# Designing a minibinder around a phosphatase's tryptophan

A tryptophan, with a tyrosine beside it, offers a broad aromatic surface on our target, a protein-tyrosine-phosphatase from Bacillota. The same site includes an acidic loop and several basic side chains. There are no binding measurements here: every structure and outcome is a computed prediction.

Target sequence: MIKILFICHGNICRSVSAQYIMEDSAKKNGVELYVSSAATSREEIGNDIYSPAKRKLKEKGVPFSRHYARQATMSDYLSYDYLICMEENNVRNLNRMFNNDPDHKIYKLLSRDVSDPWYTNDFETAYNDIYEGCKAWLEKLS

Starting binder, 82 residues: QVPMPSQAEIEAMTVDELKATLREKRRQLLPEFQADLAEFAAQMEAAGDDDDEAFDEEEDRLDDAIGERLAPIRAVYRRKSQ

The two are predicted to dock like this:
Amino acid sequence: MIKILFICHGNICRSVSAQYIMEDSAKKNGVELYVSSAATSREEIGNDIYSPAKRKLKEKGVPFSRHYARQATMSDYLSYDYLICMEENNVRNLNRMFNNDPDHKIYKLLSRDVSDPWYTNDFETAYNDIYEGCKAWLEKLS
Amino acid sequence: QVPMPSQAEIEAMTVDELKATLREKRRQLLPEFQADLAEFAAQMEAAGDDDDEAFDEEEDRLDDAIGERLAPIRAVYRRKSQ
């Protein structure tokens, strides 16, 4: 079973949204995946999905559960098959954290960055970008 | 009380300064709202109230309050980052 870890800065907006979008898409397409999410930083540890991001997921009909933001660990690097980042800065931070990615597990969701809706307040664009990326990754992995 | 920059101060900031300010102000505001939510949860527990929807609504209300405090900074960030 393929294990995917989505990564963003805080693990309260983009990466947690990607986790739940991918879980829902995989279930609807009969694909068996193990999906989680984590942050590069410690800023939001323990916090739930940021409220506007949660409302966007509800609006789009994507199921989710109570979330506890966490920082990615070396154990995650060793156990997951794909660490999928939202932006280039996430990739740089993971390379710094995990010895320059010796197992070649670090990727970006899209060829472009997913803008951080925590700063932009544009949750629709972030959702659409994440959905596009999750769909493409699901097709690649199935 | 977490001090917020004036509108003039916000308008003078670069995109990088706006991002740094938003993160610092969230860090300063979050403990107060987490304490308020914990107090709400304790009151529900003491009353034997297990209304999960009421807890979720209070959490959303507190998150929105942080968002309202940060909104002037985010508006300028959005304009300058376009």

The binder faces the target with helices 2 and 3. Its Leu22, Leu70 and Tyr77 gather around the target's aromatic pair, Trp118 and Tyr119. Arginines on helix 2 meet the target's Glu43 and Glu44, while acids on helix 3 meet its Lys54, Arg55 and Arg66. Each variant is compared with the parent, meaning the best design so far.

## 1. Arg78→Ile

Arg78→Ile, on helix 3, is predicted to be highly advantageous. The arginine only grazes the target's Thr120 and Asn121, whereas isoleucine rests against Thr120. A compact hydrocarbon may suit threonine's methyl group, though contacts also shift elsewhere: the hydrogen bond to target Ser51 passes from binder Asp60 to Asp64. This variant becomes the parent.

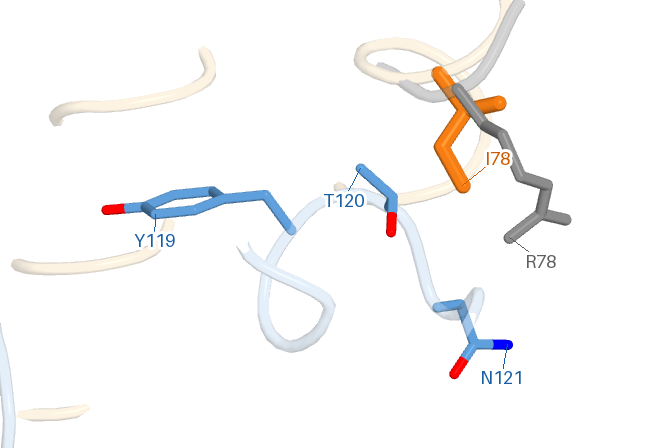
Arg78→Ile, with the old side chain in gray, the new one in orange and target residues Tyr119, Thr120 and Asn121 in blue. These views use one predicted model apiece and draw its polar contacts as dashes; a bond that most other predictions lack is treated as absent in the text.

## 2. Glu59→His

With Glu59→His on helix 3, the modelled interface improves greatly. Glutamate forms a salt bridge with the target's Arg66 but lies near its negatively charged Asp48. Histidine settles against Asp48, probably relieving that repulsion, and Arg66 finds new partners in the binder's Asp52 and Phe55. His59 is carried forward alongside Ile78.

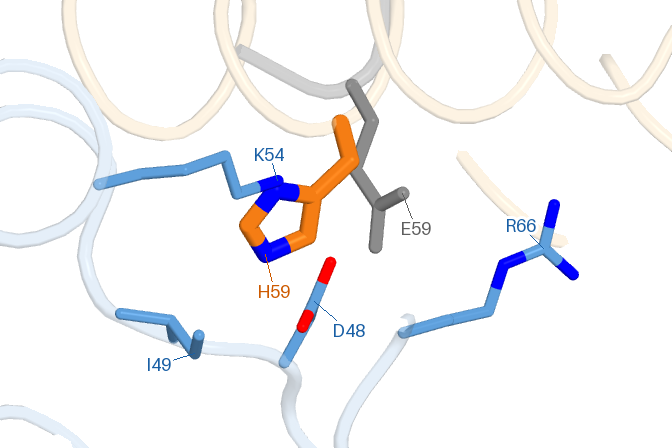
Glu59→His among target residues Asp48, Ile49, Lys54 and Arg66.

## 3. Asp63→Phe

Asp63→Phe, in the middle of helix 3, is predicted to weaken binding sharply. Aspartate touches the target's Tyr50 and Ser51 and hydrogen-bonds to the Ser51 backbone. Phenylalanine keeps Tyr50 and reaches target Ile12 and Asn47, but binder Leu22 leaves target Trp118, and binder Arg23 loses its salt bridge to target Glu43. Trading a small acid for a bulky ring seems to disturb the wider fit.

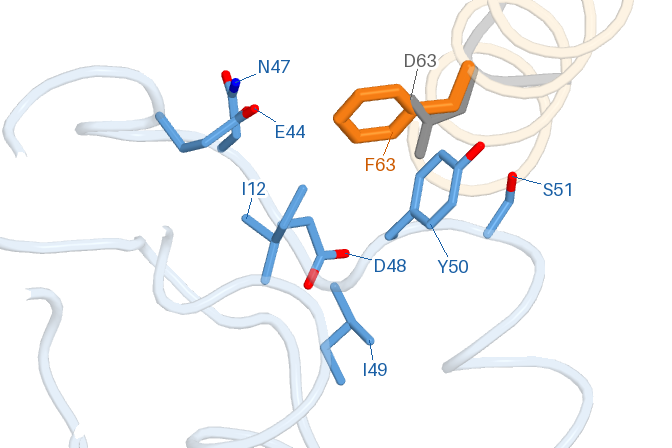
Asp63→Phe with target residues Ile12, Asn47, Tyr50 and Ser51.

## 4. Leu22→Phe

Leu22→Phe on helix 2 makes the modelled interface deteriorate severely. Both side chains lie against the target's Trp118 and Tyr119, but with phenylalanine present, binder Leu70 loses touch with Trp118. The larger, stiffer side chain may crowd a cluster that leucine already fills well.

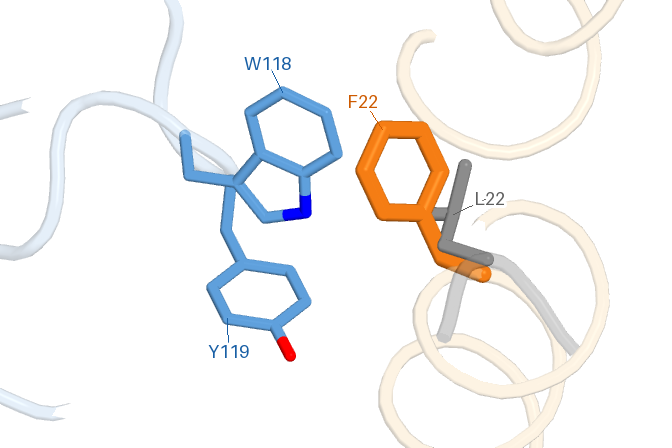
Leu22→Phe beside the target's Trp118 and Tyr119.

## 5. Arg26→Glu

Reversing a charge on helix 2 with Arg26→Glu is predicted to be very damaging. Contact with the target's Trp118 survives, but the salt bridge to its Glu44 gives way to a close approach between acids. Turning attraction into repulsion is the likely cause.

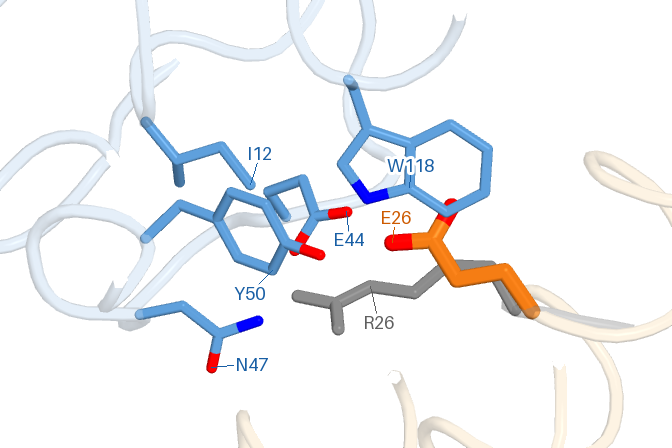
Arg26→Glu near target residues Glu44, Tyr50 and Trp118.

## 6. Leu70→Tyr and Ile78→Asn

Together, the helix 3 substitutions Leu70→Tyr and Ile78→Asn are predicted to weaken binding. Tyrosine meets the target's Trp118 as leucine does, and asparagine stays against its Thr120 while adding a hydrogen bond to that residue's backbone. These contacts do not explain the decline, and neither substitution can be singled out.

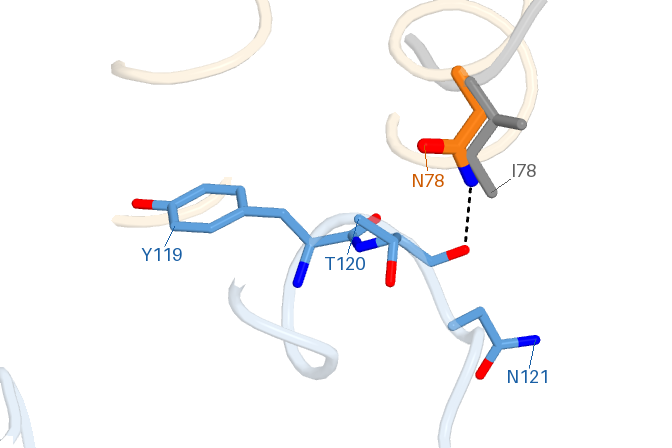
Ile78→Asn beside target residues Tyr119, Thr120 and Asn121.

## 7. Leu30→Asn and Arg74→Ile

When Leu30→Asn on helix 2 accompanies Arg74→Ile on helix 3, the modelled interface deteriorates markedly. Asparagine hydrogen-bonds to the target's Asn47 and Glu43 backbone, where leucine hardly makes contact. Isoleucine, however, gives up arginine's hydrogen bond to the backbone of target Trp118 and its packing against Tyr119 and Asn121. Losing that long polar reach may outweigh the gains, although the two substitutions are not tested separately.

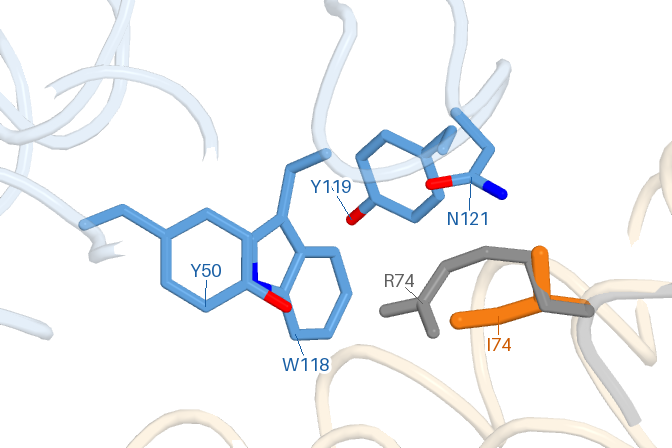
Arg74→Ile with the target's Tyr50, Trp118, Tyr119 and Asn121.

## 8. Ala20→Gln and His59→Glu

Combining Ala20→Gln with His59→Glu is predicted to be highly damaging. Binder position 20, on helix 2, has no lasting contact with the target in either form. Glu59 recovers its salt bridge to target Arg66 but again puts negative charge beside target Asp48, and binder Asp52 and Phe55 let go of Arg66. This mirrors variant 2, which points to position 59 as the main cause.

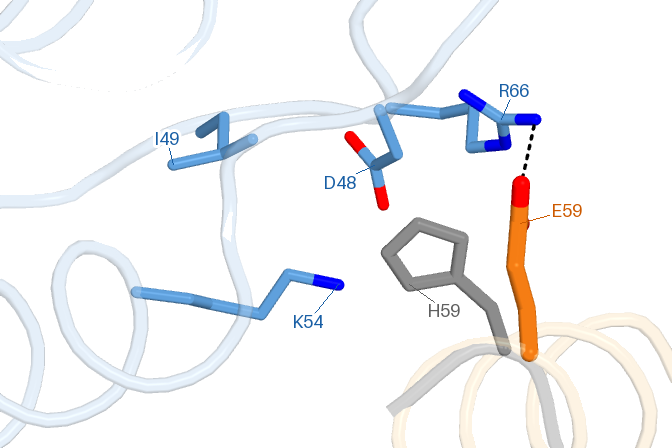
His59→Glu near target residues Asp48, Lys54 and Arg66.

## 9. Gln34→Arg

Gln34→Arg on helix 2 is predicted to be tolerated, with little overall change. Glutamine's hydrogen bond to the target's Asn47 is exchanged for bonds to the backbone of Glu43 and Ile45 in the same loop. One polar attachment seems about as useful as the other, and the parent keeps Gln34.

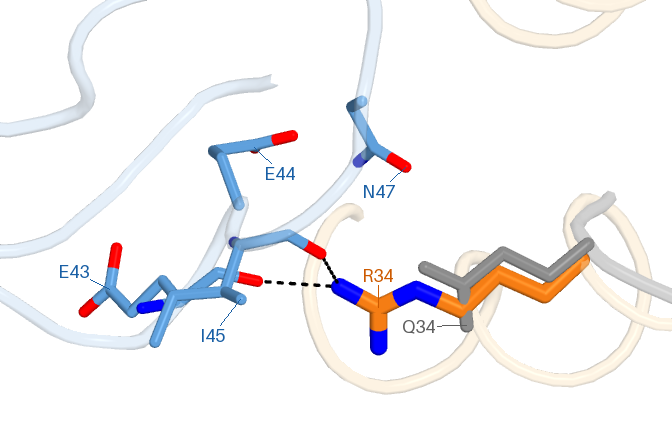
Gln34→Arg beside target residues Glu43, Glu44, Ile45 and Asn47.

## 10. Asp64→Arg

On helix 3, Asp64→Arg is predicted to weaken binding substantially. Aspartate hydrogen-bonds to the target's Ser51 and forms a salt bridge with its Arg55. Arginine does neither and brings positive charge up to Arg55, a mismatch that probably drives the decline. Nearby, binder Asp56 switches its salt bridge from target Arg66 to Lys54.

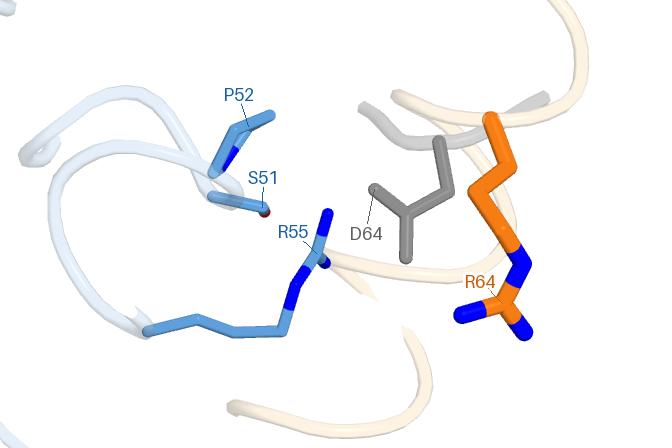
Asp64→Arg with the target's Ser51, Pro52 and Arg55.

## 11. Leu70→Ile

With Leu70→Ile on helix 3, the modelled interface deteriorates. Both isomers touch the target's Trp118, so the local contacts offer no clear reason. Elsewhere, binder Arg74 gains a hydrogen bond to target Tyr50, while the backbone of binder Asp52 loses one to target Arg66. Leucine's shape may simply fit the ring better.

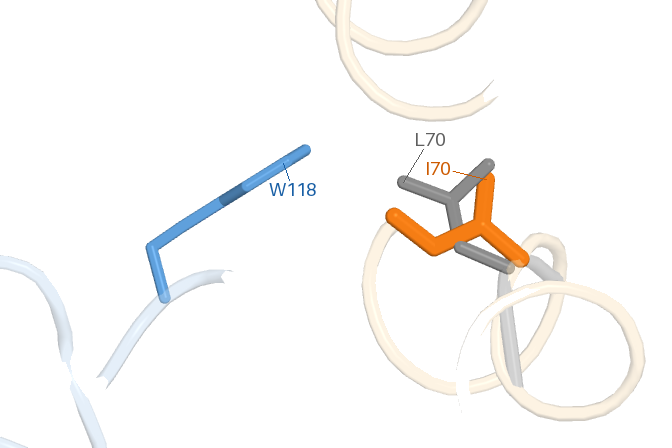
Leu70→Ile next to the target's Trp118.

## 12. Asp63→Tyr

Asp63→Tyr is predicted to be damaging. Tyrosine stays against the target's Tyr50, leaves Ser51 and hydrogen-bonds to Glu44 and Asn47. As with phenylalanine, binder Leu22 and Arg23 lose their respective links to target Trp118 and Glu43. The new hydrogen bonds may explain why this ring costs less than the one in variant 3.

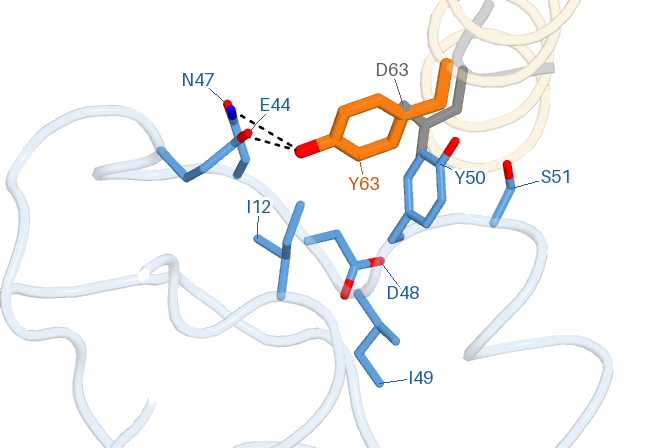
Asp63→Tyr among target residues Glu44, Asn47, Tyr50 and Ser51.

## 13. Leu30→Val and Ile78→Arg

Pairing Leu30→Val with Ile78→Arg leaves predicted binding about level. Valine makes firmer contact with the target's Glu44 than leucine does, while arginine only skims target Thr120, where isoleucine sits closely. Given variant 1, a loss might be expected. Val30 may compensate, or Ile78 may matter less in this parent, but the pair cannot tell us which. Neither substitution is kept.

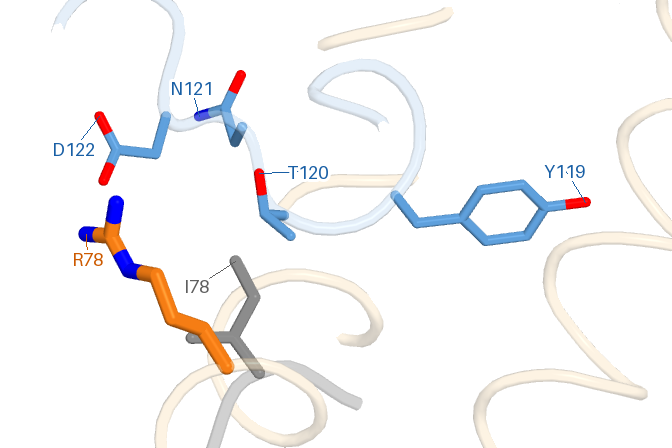
Ile78→Arg near target residues Thr120, Asn121 and Asp122.

## 14. Asp63→Asn

Asp63→Asn is predicted to weaken binding. Asparagine still touches the target's Tyr50 but loses aspartate's packing and hydrogen bond at Ser51. The two side chains are nearly the same size, so bulk cannot be the whole story here. Negative charge may matter, even though Asp63 forms no salt bridge with the target.

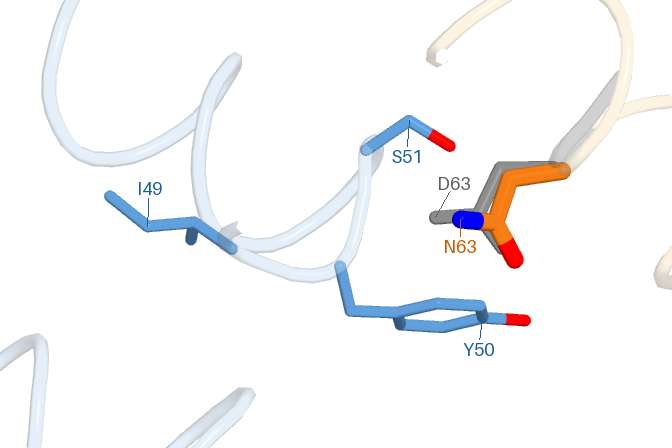
Asp63→Asn with the target's Ile49, Tyr50 and Ser51.

## 15. Lys19→Phe

After Lys19→Phe on helix 2, the modelled interface is about as good as before. Either side chain leans on the target's Tyr119, suggesting that the hydrocarbon stretch of lysine already supplies enough surface. Lys19 stays in the parent.

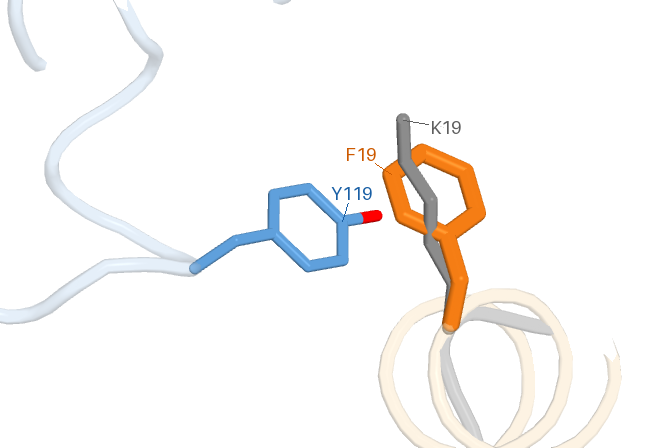
Lys19→Phe beside the target's Tyr119.

## 16. Phe55→Gln and Asp60→Tyr

Phe55→Gln and Asp60→Tyr, both on helix 3, are together predicted to be severely damaging. Glutamine drops phenylalanine's contact with the target's Arg66. Tyrosine lies against target Ser51 and Arg55 but forfeits aspartate's salt bridge to Lys54. The whole binder shifts, and its Arg26 and Gln34 lose their bonds to target Glu44 and Asn47. Either original residue, or both, may help hold it in place.

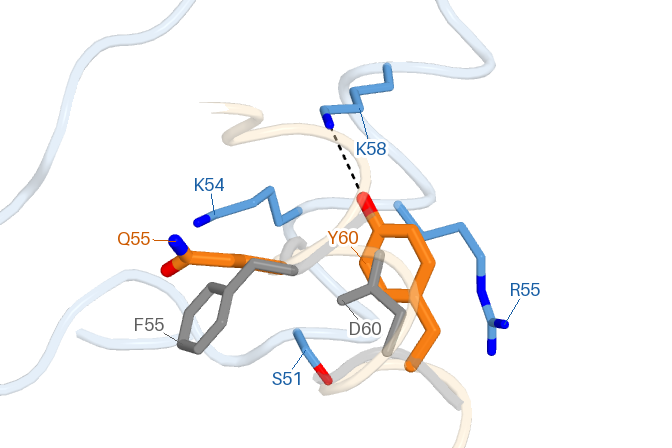
Asp60→Tyr and Phe55→Gln, with the old binder overlaid on the new pose, near target residues Ser51, Lys54, Arg55 and Lys58.

## 17. Glu32→Gln and Asp63→Glu

With Glu32→Gln and Asp63→Glu, the modelled interface improves. Binder position 32, on helix 2, has no consistent target contact before or after. Glu63 keeps the target's Tyr50 but loses Ser51, so the contacts do not account for the gain. Asn63 has the same partner yet fares worse, which hints that charge is useful here, though neither substitution can take the credit alone. Both are kept.

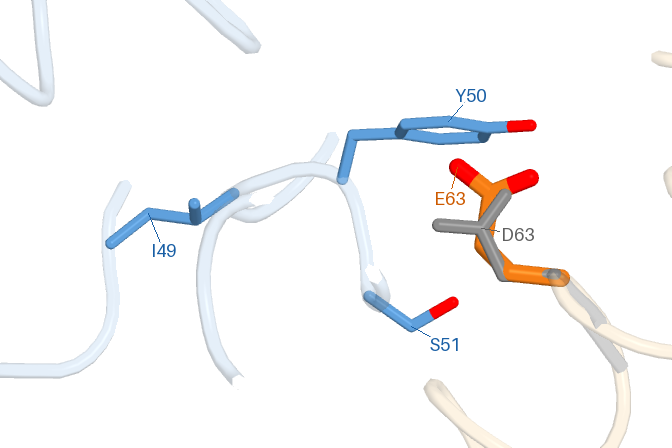
Asp63→Glu beside target residues Ile49, Tyr50 and Ser51.

## What this target wants from a binder

The best design carries Glu32→Gln, Glu59→His, Asp63→Glu and Arg78→Ile. Its interface is modelled with confidence and is predicted to be far better than the starting one.

Final sequence: QVPMPSQAEIEAMTVDELKATLREKRRQLLPQFQADLAEFAAQMEAAGDDDDEAFDEEHDRLEDAIGERLAPIRAVYIRKSQ

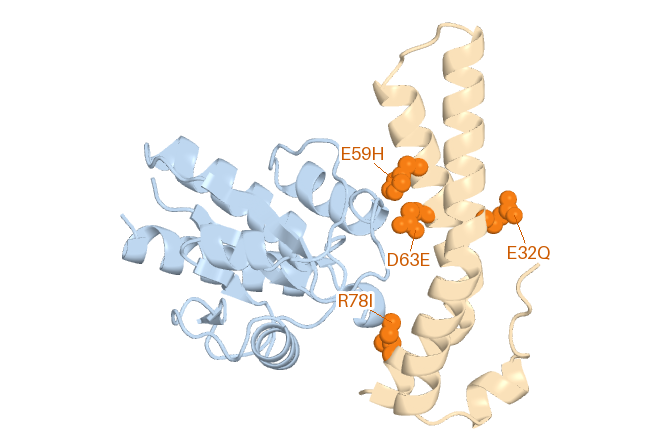
The final complex, with the target in pale blue, the binder in pale orange and side chains that differ from the start as orange spheres.

Around the target's Trp118, the predictions favor leucines at binder positions 22 and 70, where even similar hydrophobic replacements fare worse. They also support Ile78 against target Thr120 and, less directly, a long hydrogen-bond donor such as Arg74 reaching the Trp118 backbone. Binder positions 19 and 34 allow some variation.

Across the polar surface, they favor matched charges: binder Arg26 opposite target Glu44, binder Asp64 opposite target Arg55, and probably binder Asp60 opposite target Lys54. Histidine suits position 59 beside target Asp48, leaving target Arg66 to the binder's Asp52, Phe55 and Asp56. Position 63 appears to prefer an acid. The things to avoid are new like-charge pairings and aromatic rings at binder positions 22 and 63, where extra bulk comes with lost contacts elsewhere.